# Fitting a helical minibinder to a gamma-glutamylcyclotransferase family protein

This site posed a problem of mixed chemistry: aromatic and aliphatic side chains lay among acids, a lysine and small polar groups, mostly on loops and helices. A binder had to cover the greasy parts without stranding polar groups away from water. The target was a gamma-glutamylcyclotransferase family protein from Chromadorea, possibly one domain of it.

Target sequence: MARCSETIETAMASKHLVFVYGTLKRNEPNHRVMANEIRGTASFEGTARMTQRYPLIVSTKFNIPFLLKDAGKGELVEGELYTVDDAKLLELDELENHPHFYVRHRETFDLLTDKNNDVVSGQTTAWVYQLPTWTEALLAEGTEPLKCYSSKGSHGREYVERWVCGS

Starting binder, 68 residues: MSRERRRELERLLRTFIRYRAANRADVARSERTGDWGYFTRQNLEVQGDMYSAIIRETTRALEEDDAQ

Predicted complex (target, then binder):
């Protein structure tokens, strides 16, 4: 009885914290991937900021945000934290083409606000997807490094919707 | 270039040739079936272009080293 209880509880406790900084954020074009509960669940936990600098740029003719795995360059990027189950993590891995295109790593984040938008403090670790290999052309075509991505932000590079190309 | 750097570039080249082959297979399948899965045409195009550019730059560096 006790072993069965502990096994069930352990299986139900398979949760991951994921930091998103681009089109998956609330009010951004692909947020529906986080909100969709067909393939798993994601729960918004609040906002956070990376404790290490990385370049976040918008580049290519599709105006896609890229967080480059180039530690010490760029800005302390801000974004959102989500608790996801195993199925949602797999869905995100497939979306990001991990580990071939993006690779996820655990990083440390400063907490900014909680799910109720109240200011909080403290640190946590979370998964984040970063581009580990890029070309000089990606940089040359890209914006200056950003602190925070918006699909209609000041960079003047409107995101090209996925559904337009293949829905 | 150093022997270590050259081995790194050779490894990089093999890796991204494999990734580009997988990308091209995904594009071909998706075009044939109409099913793009979690990828959009846009994402697959960006990824493929990146792989091709990396392959070109790496190949050029190795060819220049061979000419030394």
């Amino acid at each position: 009885m006790a072993r069965c209880s502990e096994t069930i509880e352990t299986a139900m406790a398979s949760k991951h914290l994921v930091f998103v900084y681009g089109t998956l954020k609330r009010n951004e074009p692909n947020h529906r991937v986080m909100a969709n509960e067909i393939r798993g669940t994601a729960s918004f936990e609040g906002t956070a900021r990376m404790t290490q600098r990385y370049p976040l740029i918008v580049s290519t003719k599709f105006n896609i945000p890229f967080l480059l795995k180039d530690a010490g360059k760029g800005e302390l990027v801000e974004g959102e934290l989500y608790t996801v189950d195993d199925a949602k993590l797999l869905e995100l891995d497939e979306l990001e083409n991990h580990p071939h295109f993006y690779v996820r790593h655990r990083e440390t984040f400063d907490l900014l606000t909680d799910k109720n938008n109240d200011v909080v403090s403290g640190q946590t670790t979370a998964w984040v997807y970063q581009l580990p290999t890029w070309t000089e052309a990606l940089l040359a075509e890209g914006t200056e490094p950003l602190k925070c991505y918006s699909s209609k932000g000041s960079h003047g590079r409107e995101y090209v919707e996925r559904w337009v190309c293949g829905s | 270039m150093s022997r270590e750097r050259r081995r790194e570039l050779e490894r990089l080249l093999r890796t991204f040739i494999r990734y580009r082959a997988a990308n091209r297979a995904d594009v071909a399948r998706s075009e044939r079936t109409g099913d793009w899965g979690y990828f959009t045409r846009q994402n697959l195009e960006v990824q493929g272009d990146m792989y091709s550019a990396i392959i070109r730059e790496t190949t050029r560096a190795l060819e220049e080293d061979d000419a030394q």

All structures and changes in binding came from computation, not experiment. Each design was made from, and compared with, the best one so far, called the parent sequence.

## The start of helix 2 and the contact from helix 1

N43S left predicted binding essentially unchanged. Neither asparagine nor serine at this spot in the binder's helix 2 held a steady contact with the target, so there was apparently little to lose. Asn43 stayed.

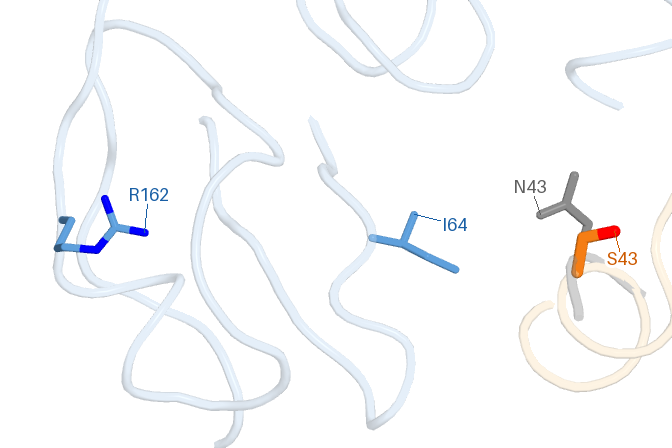
N43S near target Ile64 and Arg162, with the old side chain in gray, the new one in orange and target residues in blue. Only one of the repeated predictions is pictured each time, with dashes for its possible hydrogen bonds; a bond that most other predictions lack is treated as absent in the text.

With R41A, the modelled interaction got stronger. The binder's Arg41 had no stable partner, whereas alanine rested against target Arg162. Binder Glu45 also gained a salt bridge to Arg162, and binder Gln42 reached target Ile64 and hydrogen-bonded to Tyr159. Removing a long, positive side chain may have let the target's arginine approach. This became the parent sequence.

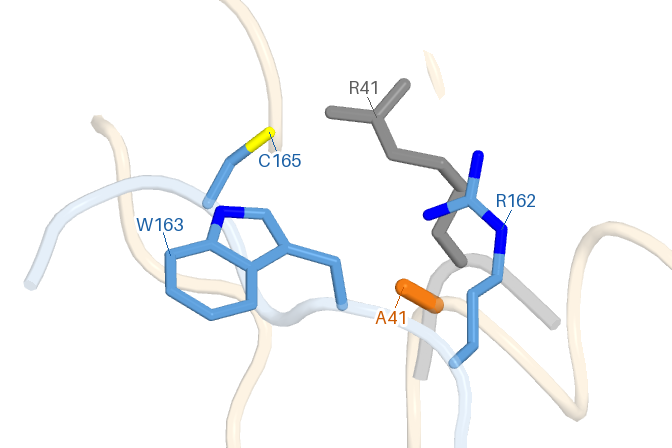
R41A with target Arg162, Trp163 and Cys165.

F16H gave a better predicted binder and was carried forward. Both rings at this helix 1 position lay against target Thr133. Histidine's smaller, more polar ring might suit a threonine neighbour, but the contacts did not explain the gain.

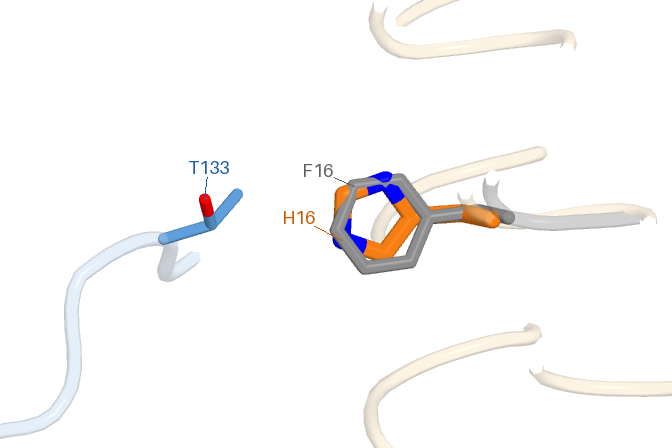
F16H beside target Thr133.

## Helix 2 and the loop leading into it

H16T+Y51S+I54Y was expected to be a much weaker binder, and it could not be placed reliably on the target. In the parent sequence, binder His16 and Ile54 met target Thr133, with Ile54 also touching Thr135, while binder Tyr51 lay on Phe101 and hydrogen-bonded to Asn97. Losing an aromatic ring and crowding the threonines were both plausible causes, but neither was isolated.

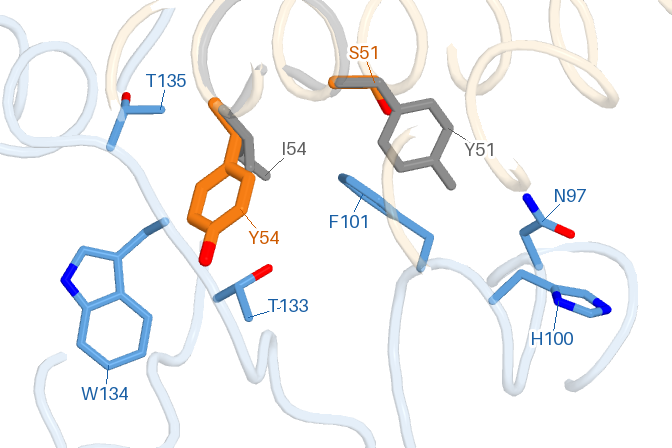
I54Y and Y51S with target Asn97, His100, Phe101 and Thr133 to Thr135.

Predicted binding was also sharply reduced by F39M+N43Q+Y51E, again with no dependable binding geometry. The binder's loop residue Phe39 had rested on target Glu94 and Asn97, and its Asn43 had only grazed Leu95. Replacing Tyr51 with a charged glutamate seemed a poor match for target Phe101, though the other mutations could have contributed.

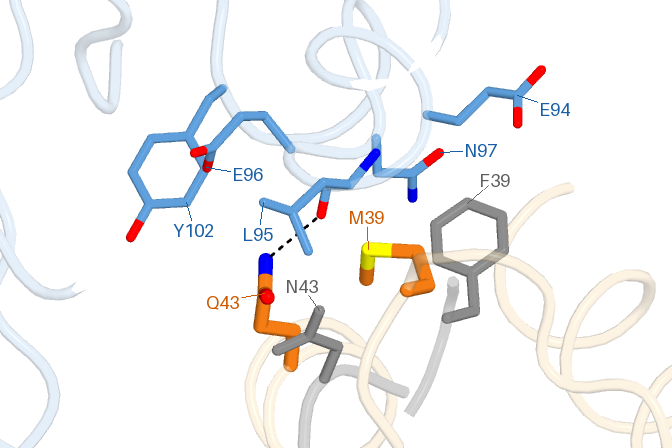
F39M and N43Q with target Glu94 to Asn97 and Tyr102.

A41R, which restored the original arginine, made the modelled interaction weaker. Neither residue had a lasting target contact in this comparison, but binder Gln42 lost a hydrogen bond to the backbone of target Val160. The result agreed with R41A and suggested that position 41 acted indirectly, through its neighbours. Ala41 was retained.

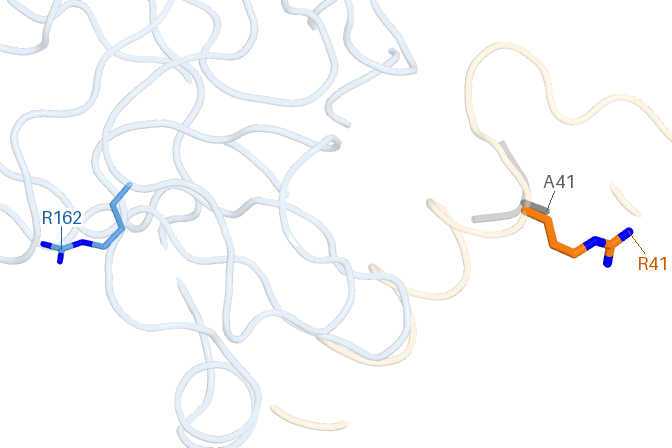
A41R near target Arg162.

F39Y+E45D+E57H was a far poorer predicted binder, with no trustworthy model of the complex. Besides adding a hydroxyl to the binder's Phe39, it altered two acids on helix 2. Glu45 had formed a salt bridge with target Lys61 and leaned on Phe62, while Glu57 had touched Thr135 and hydrogen-bonded to the Glu136 backbone. Aspartate has a shorter reach and histidine lacks the carboxylate, so either could have mattered.

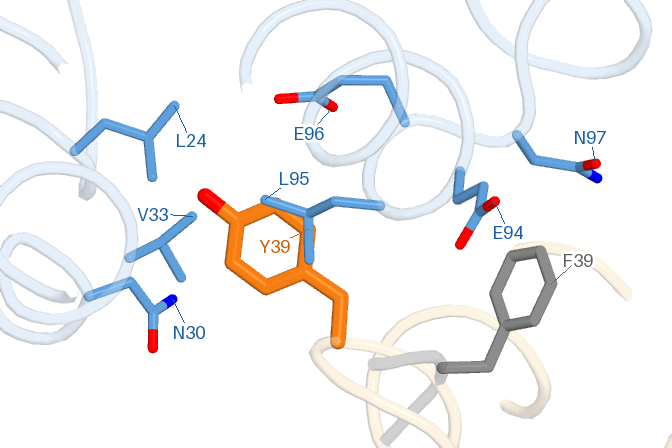
F39Y, laid onto the earlier design's pose, with target residues including Val33, Glu94, Leu95 and Asn97.

## The threonine patch and the binder's loop

For L12F+Y19F+A53R, the modelled interaction got much weaker. Locally, little looked amiss: binder Phe12 sat against target Thr133, which leucine had only brushed, Phe19 kept the tyrosine's contact with His100, and Arg53 added Ala137 to the alanine's contact with Thr135. Binder Met50 also reached target Leu131. However, binder His16 left Thr133 and Glu57 lost its backbone hydrogen bond. The added bulk may have displaced more useful interactions.

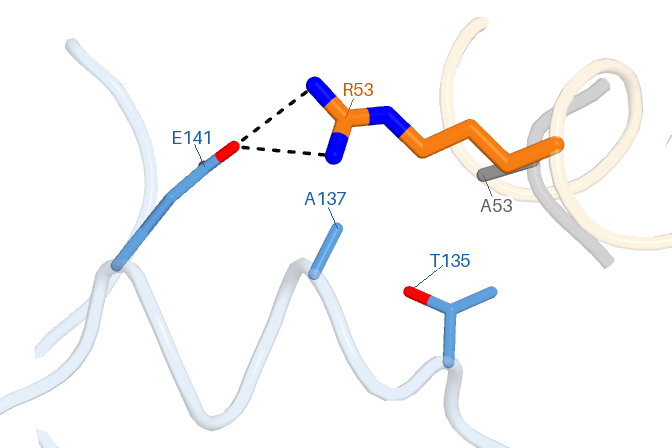
A53R with target Thr135, Ala137 and Glu141.

A53S made no real difference to predicted binding. Serine kept the alanine's contact with target Thr135 and added a hydrogen bond to it, perhaps merely replacing bonds to water. The parent sequence kept Ala53.

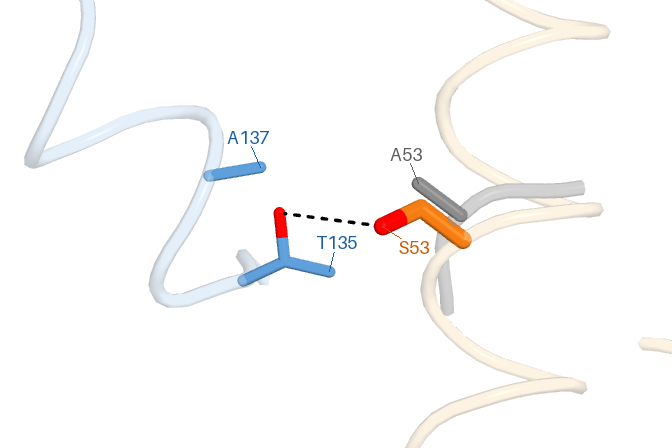
A53S with target Thr135 and Ala137.

Predicted binding was improved by L12K+Y38V+F39T, which became the parent sequence. In the binder's loop, Tyr38 had contacted target Arg39 and hydrogen-bonded to Glu91; valine instead nestled against Glu91, Glu94 and Leu95. Binder Thr39 gave up the phenylalanine's contacts with Glu94 and Asn97 and just brushed Leu95. Lys12, like the leucine before it, hardly met target Thr133. Smaller loop residues may have fitted the target's helix better, but no single mutation could be credited.

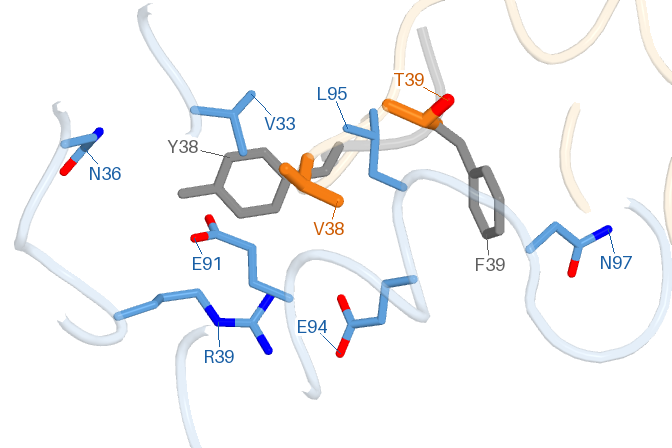
Y38V and F39T with target residues including Arg39, Glu91, Glu94, Leu95 and Asn97.

## Charged and polar side chains along helix 2

E57R was expected to be a much weaker binder. The binder's glutamate had lain against target Thr135 and bonded to the Glu136 backbone, whereas arginine only skimmed Trp134 and Thr135. A carboxylate can accept a hydrogen bond from a backbone NH and arginine's side chain cannot, which probably explained much of the loss. Binder Met50 shifted from target Phe66 to Leu131, and new contacts from Val46 to target Thr60 and from Tyr51 to the His100 backbone did not compensate.

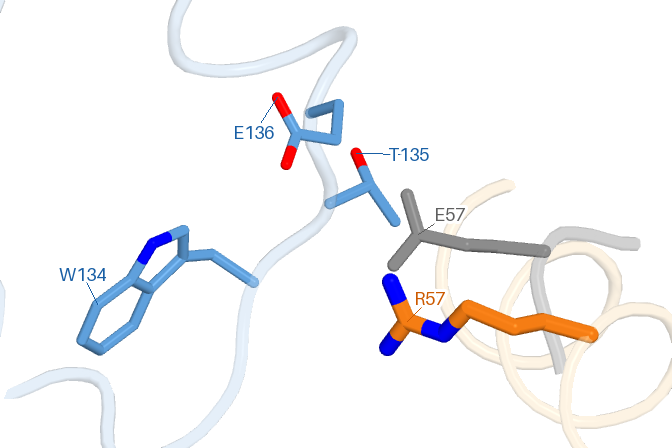
E57R with target Trp134, Thr135 and Glu136.

E45L reduced predicted binding. Leucine preserved the contact with target Phe62 but could not form the salt bridge to Lys61, suggesting that the charge was useful here. Binder Met50 again left target Phe66, while Tyr51 gained a bond to the His100 backbone and Ala53 sat closer to Thr135. Glu45 stayed.

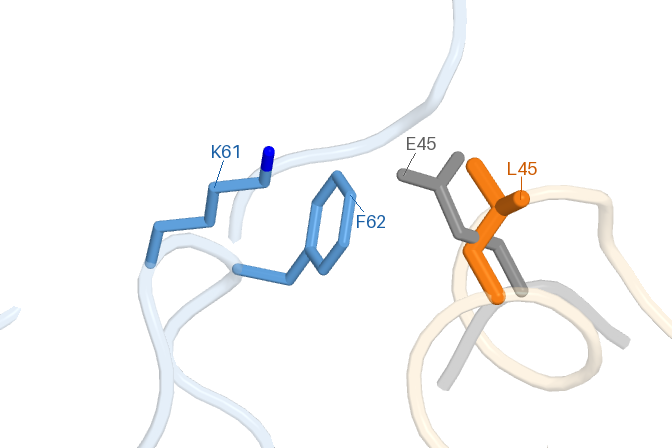
E45L with target Lys61 and Phe62.

The modelled interaction was about as strong with T40S+N43S+A53G as without it, and these mutations were not kept. Binder position 40 had no steady partner either way, position 43 lost a faint touch on target Leu95, and position 53 still only grazed Thr135. Binder Val46 gained target Ile64, and Met50 traded Phe66 for Trp134. Losing the Phe66 contact was therefore not always costly.

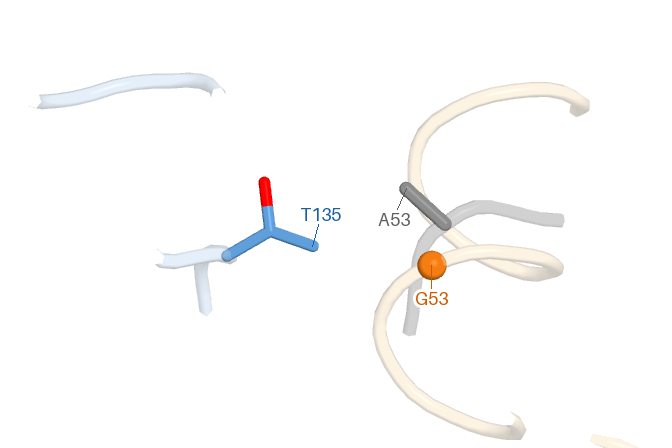
A53G beside target Thr135.

## The aromatic centre and its flanks

V46W+Q47Y+E57H produced a far poorer predicted binder that settled into no convincing position. Binder Val46 had fitted against target Phe62 and Phe66, and Gln47 had contacted Phe101 while hydrogen-bonding to Asn97. Two large rings may have overfilled this region, but the design also removed Glu57, whose replacement alone had already been very costly.

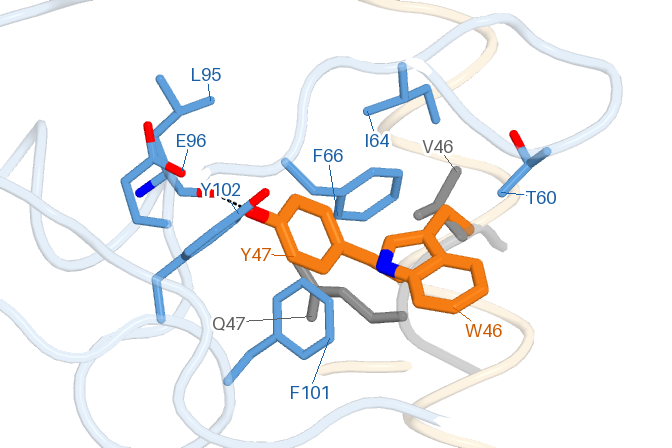
V46W and Q47Y with target residues including Ile64, Phe66, Leu95 and Phe101.

After Y51F, predicted binding stayed about the same. Phenylalanine kept the contact with target Phe101 and dropped the hydrogen bond to Asn97. The ring thus appeared to matter more than the hydroxyl, consistent with the heavy losses in the designs carrying serine or glutamate here. Tyr51 remained in the parent sequence.

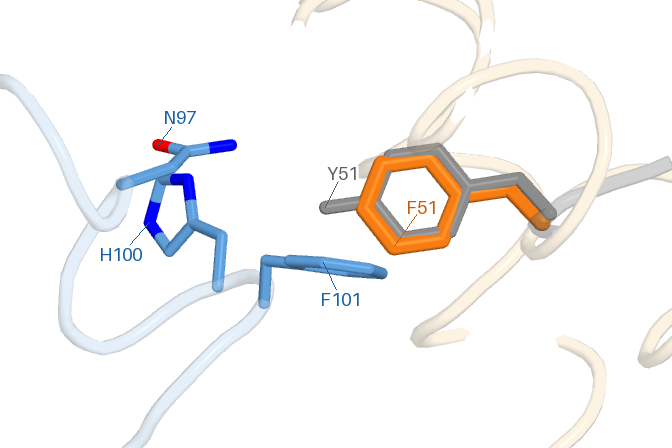
Y51F with target Asn97, His100 and Phe101.

V38P+E45F+E57Q greatly weakened the modelled interaction. Binder Pro38 left the valine's place against target Glu91, Glu94 and Leu95 and only brushed Asn30 and Arg32. Phe45 kept target Phe62 but lost the Lys61 salt bridge, Gln57 held no steady contact, and Met50 left Phe66. Three attachment points changed together, so their costs could not be separated.

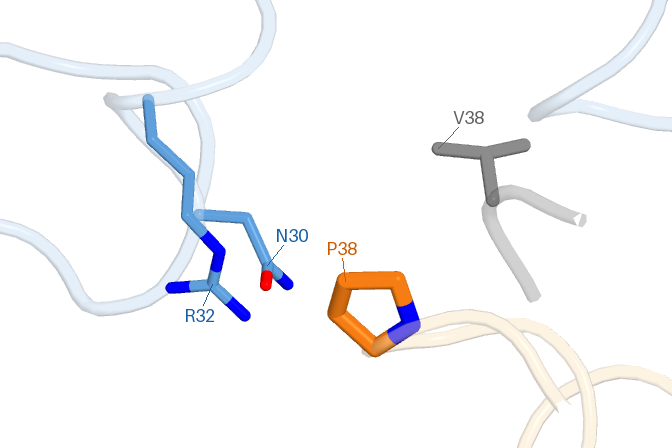
V38P, with the old binder laid onto the new pose, near target Asn30 and Arg32.

V46W+A53L+E57R was expected to be a much weaker binder, and no reliable complex emerged. It put tryptophan where binder Val46 had met target Phe62 and Phe66, and leucine where Ala53 had grazed Thr135. E57R had caused a large loss by itself, so this said little about either larger hydrophobic residue.

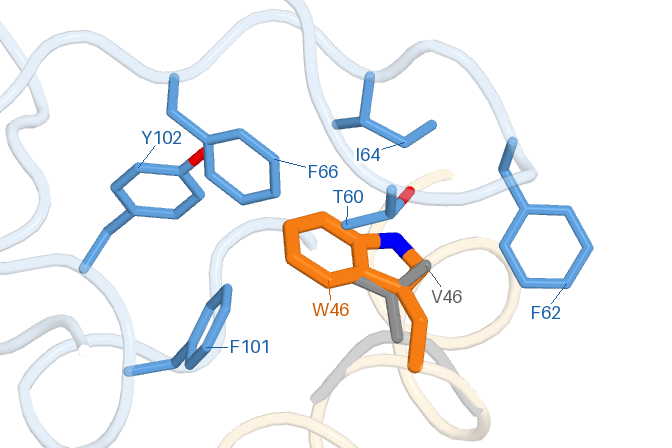
V46W, laid onto the earlier design's pose, with target residues including Phe62, Ile64, Phe66 and Phe101.

Q47K sharply reduced predicted binding. Lysine still lay against target Asn97 and Phe101, but the glutamine's hydrogen bond to Asn97 was gone. Trading a neutral amide for a charge in this sheltered-looking spot probably carried a desolvation penalty as well. Gln47 was kept.

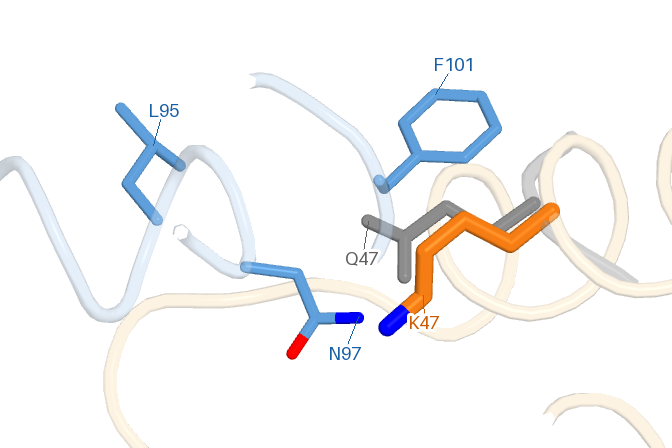
Q47K with target Leu95, Asn97 and Phe101.

## What this target wanted from a binder

The best design carried L12K+F16H+Y38V+F39T+R41A. It was a far better predicted binder than the starting sequence, and its interface was modelled with confidence.

Final sequence: MSRERRRELERKLRTHIRYRAANRADVARSERTGDWGVTTAQNLEVQGDMYSAIIRETTRALEEDDAQ

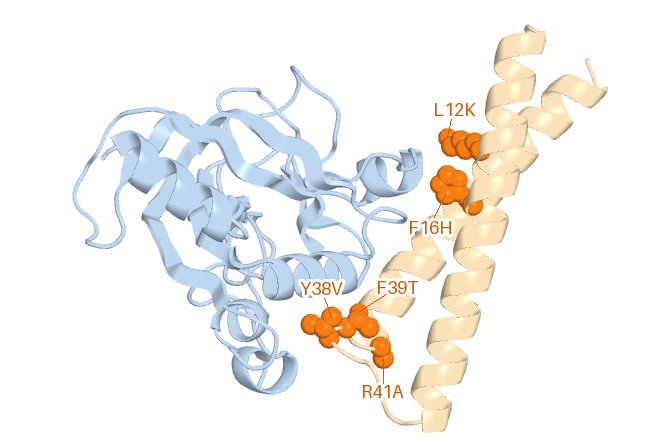
The final complex, with the target in pale blue, the binder in pale orange and side chains that differ from the start as orange spheres.

The predictions favored a hydrophobic stripe on the binder's helix 2. Val46 met target Phe62 and Phe66, Met50 met Phe66, Phe101 and Leu138, and Ile54 covered Thr133 and Thr135. Position 51 offered Phe101 an aromatic ring, with tyrosine and phenylalanine about equal. Binder Gln42 on target Phe62 and Tyr19 on His100 extended the surface, though single mutations tested only position 51 among these.

The clearest preferences were polar: binder Gln47 for target Asn97, Glu57 for the Glu136 backbone and, less strongly, Glu45 for Lys61. At the margins, the predictions favored alanine at binder position 41, histidine at 16, and the compact Val38 and Thr39 beside target Leu95, although that pair was tested only together with Lys12. Serine was tolerated at binder positions 43 and 53.

The changes to avoid were positive side chains at binder positions 41, 47 and 57, and loss of the acid at 45. Bulky residues at 46, 53 or 54 appeared only in combinations with much weaker predicted binding, which made them suspect without establishing their individual cost.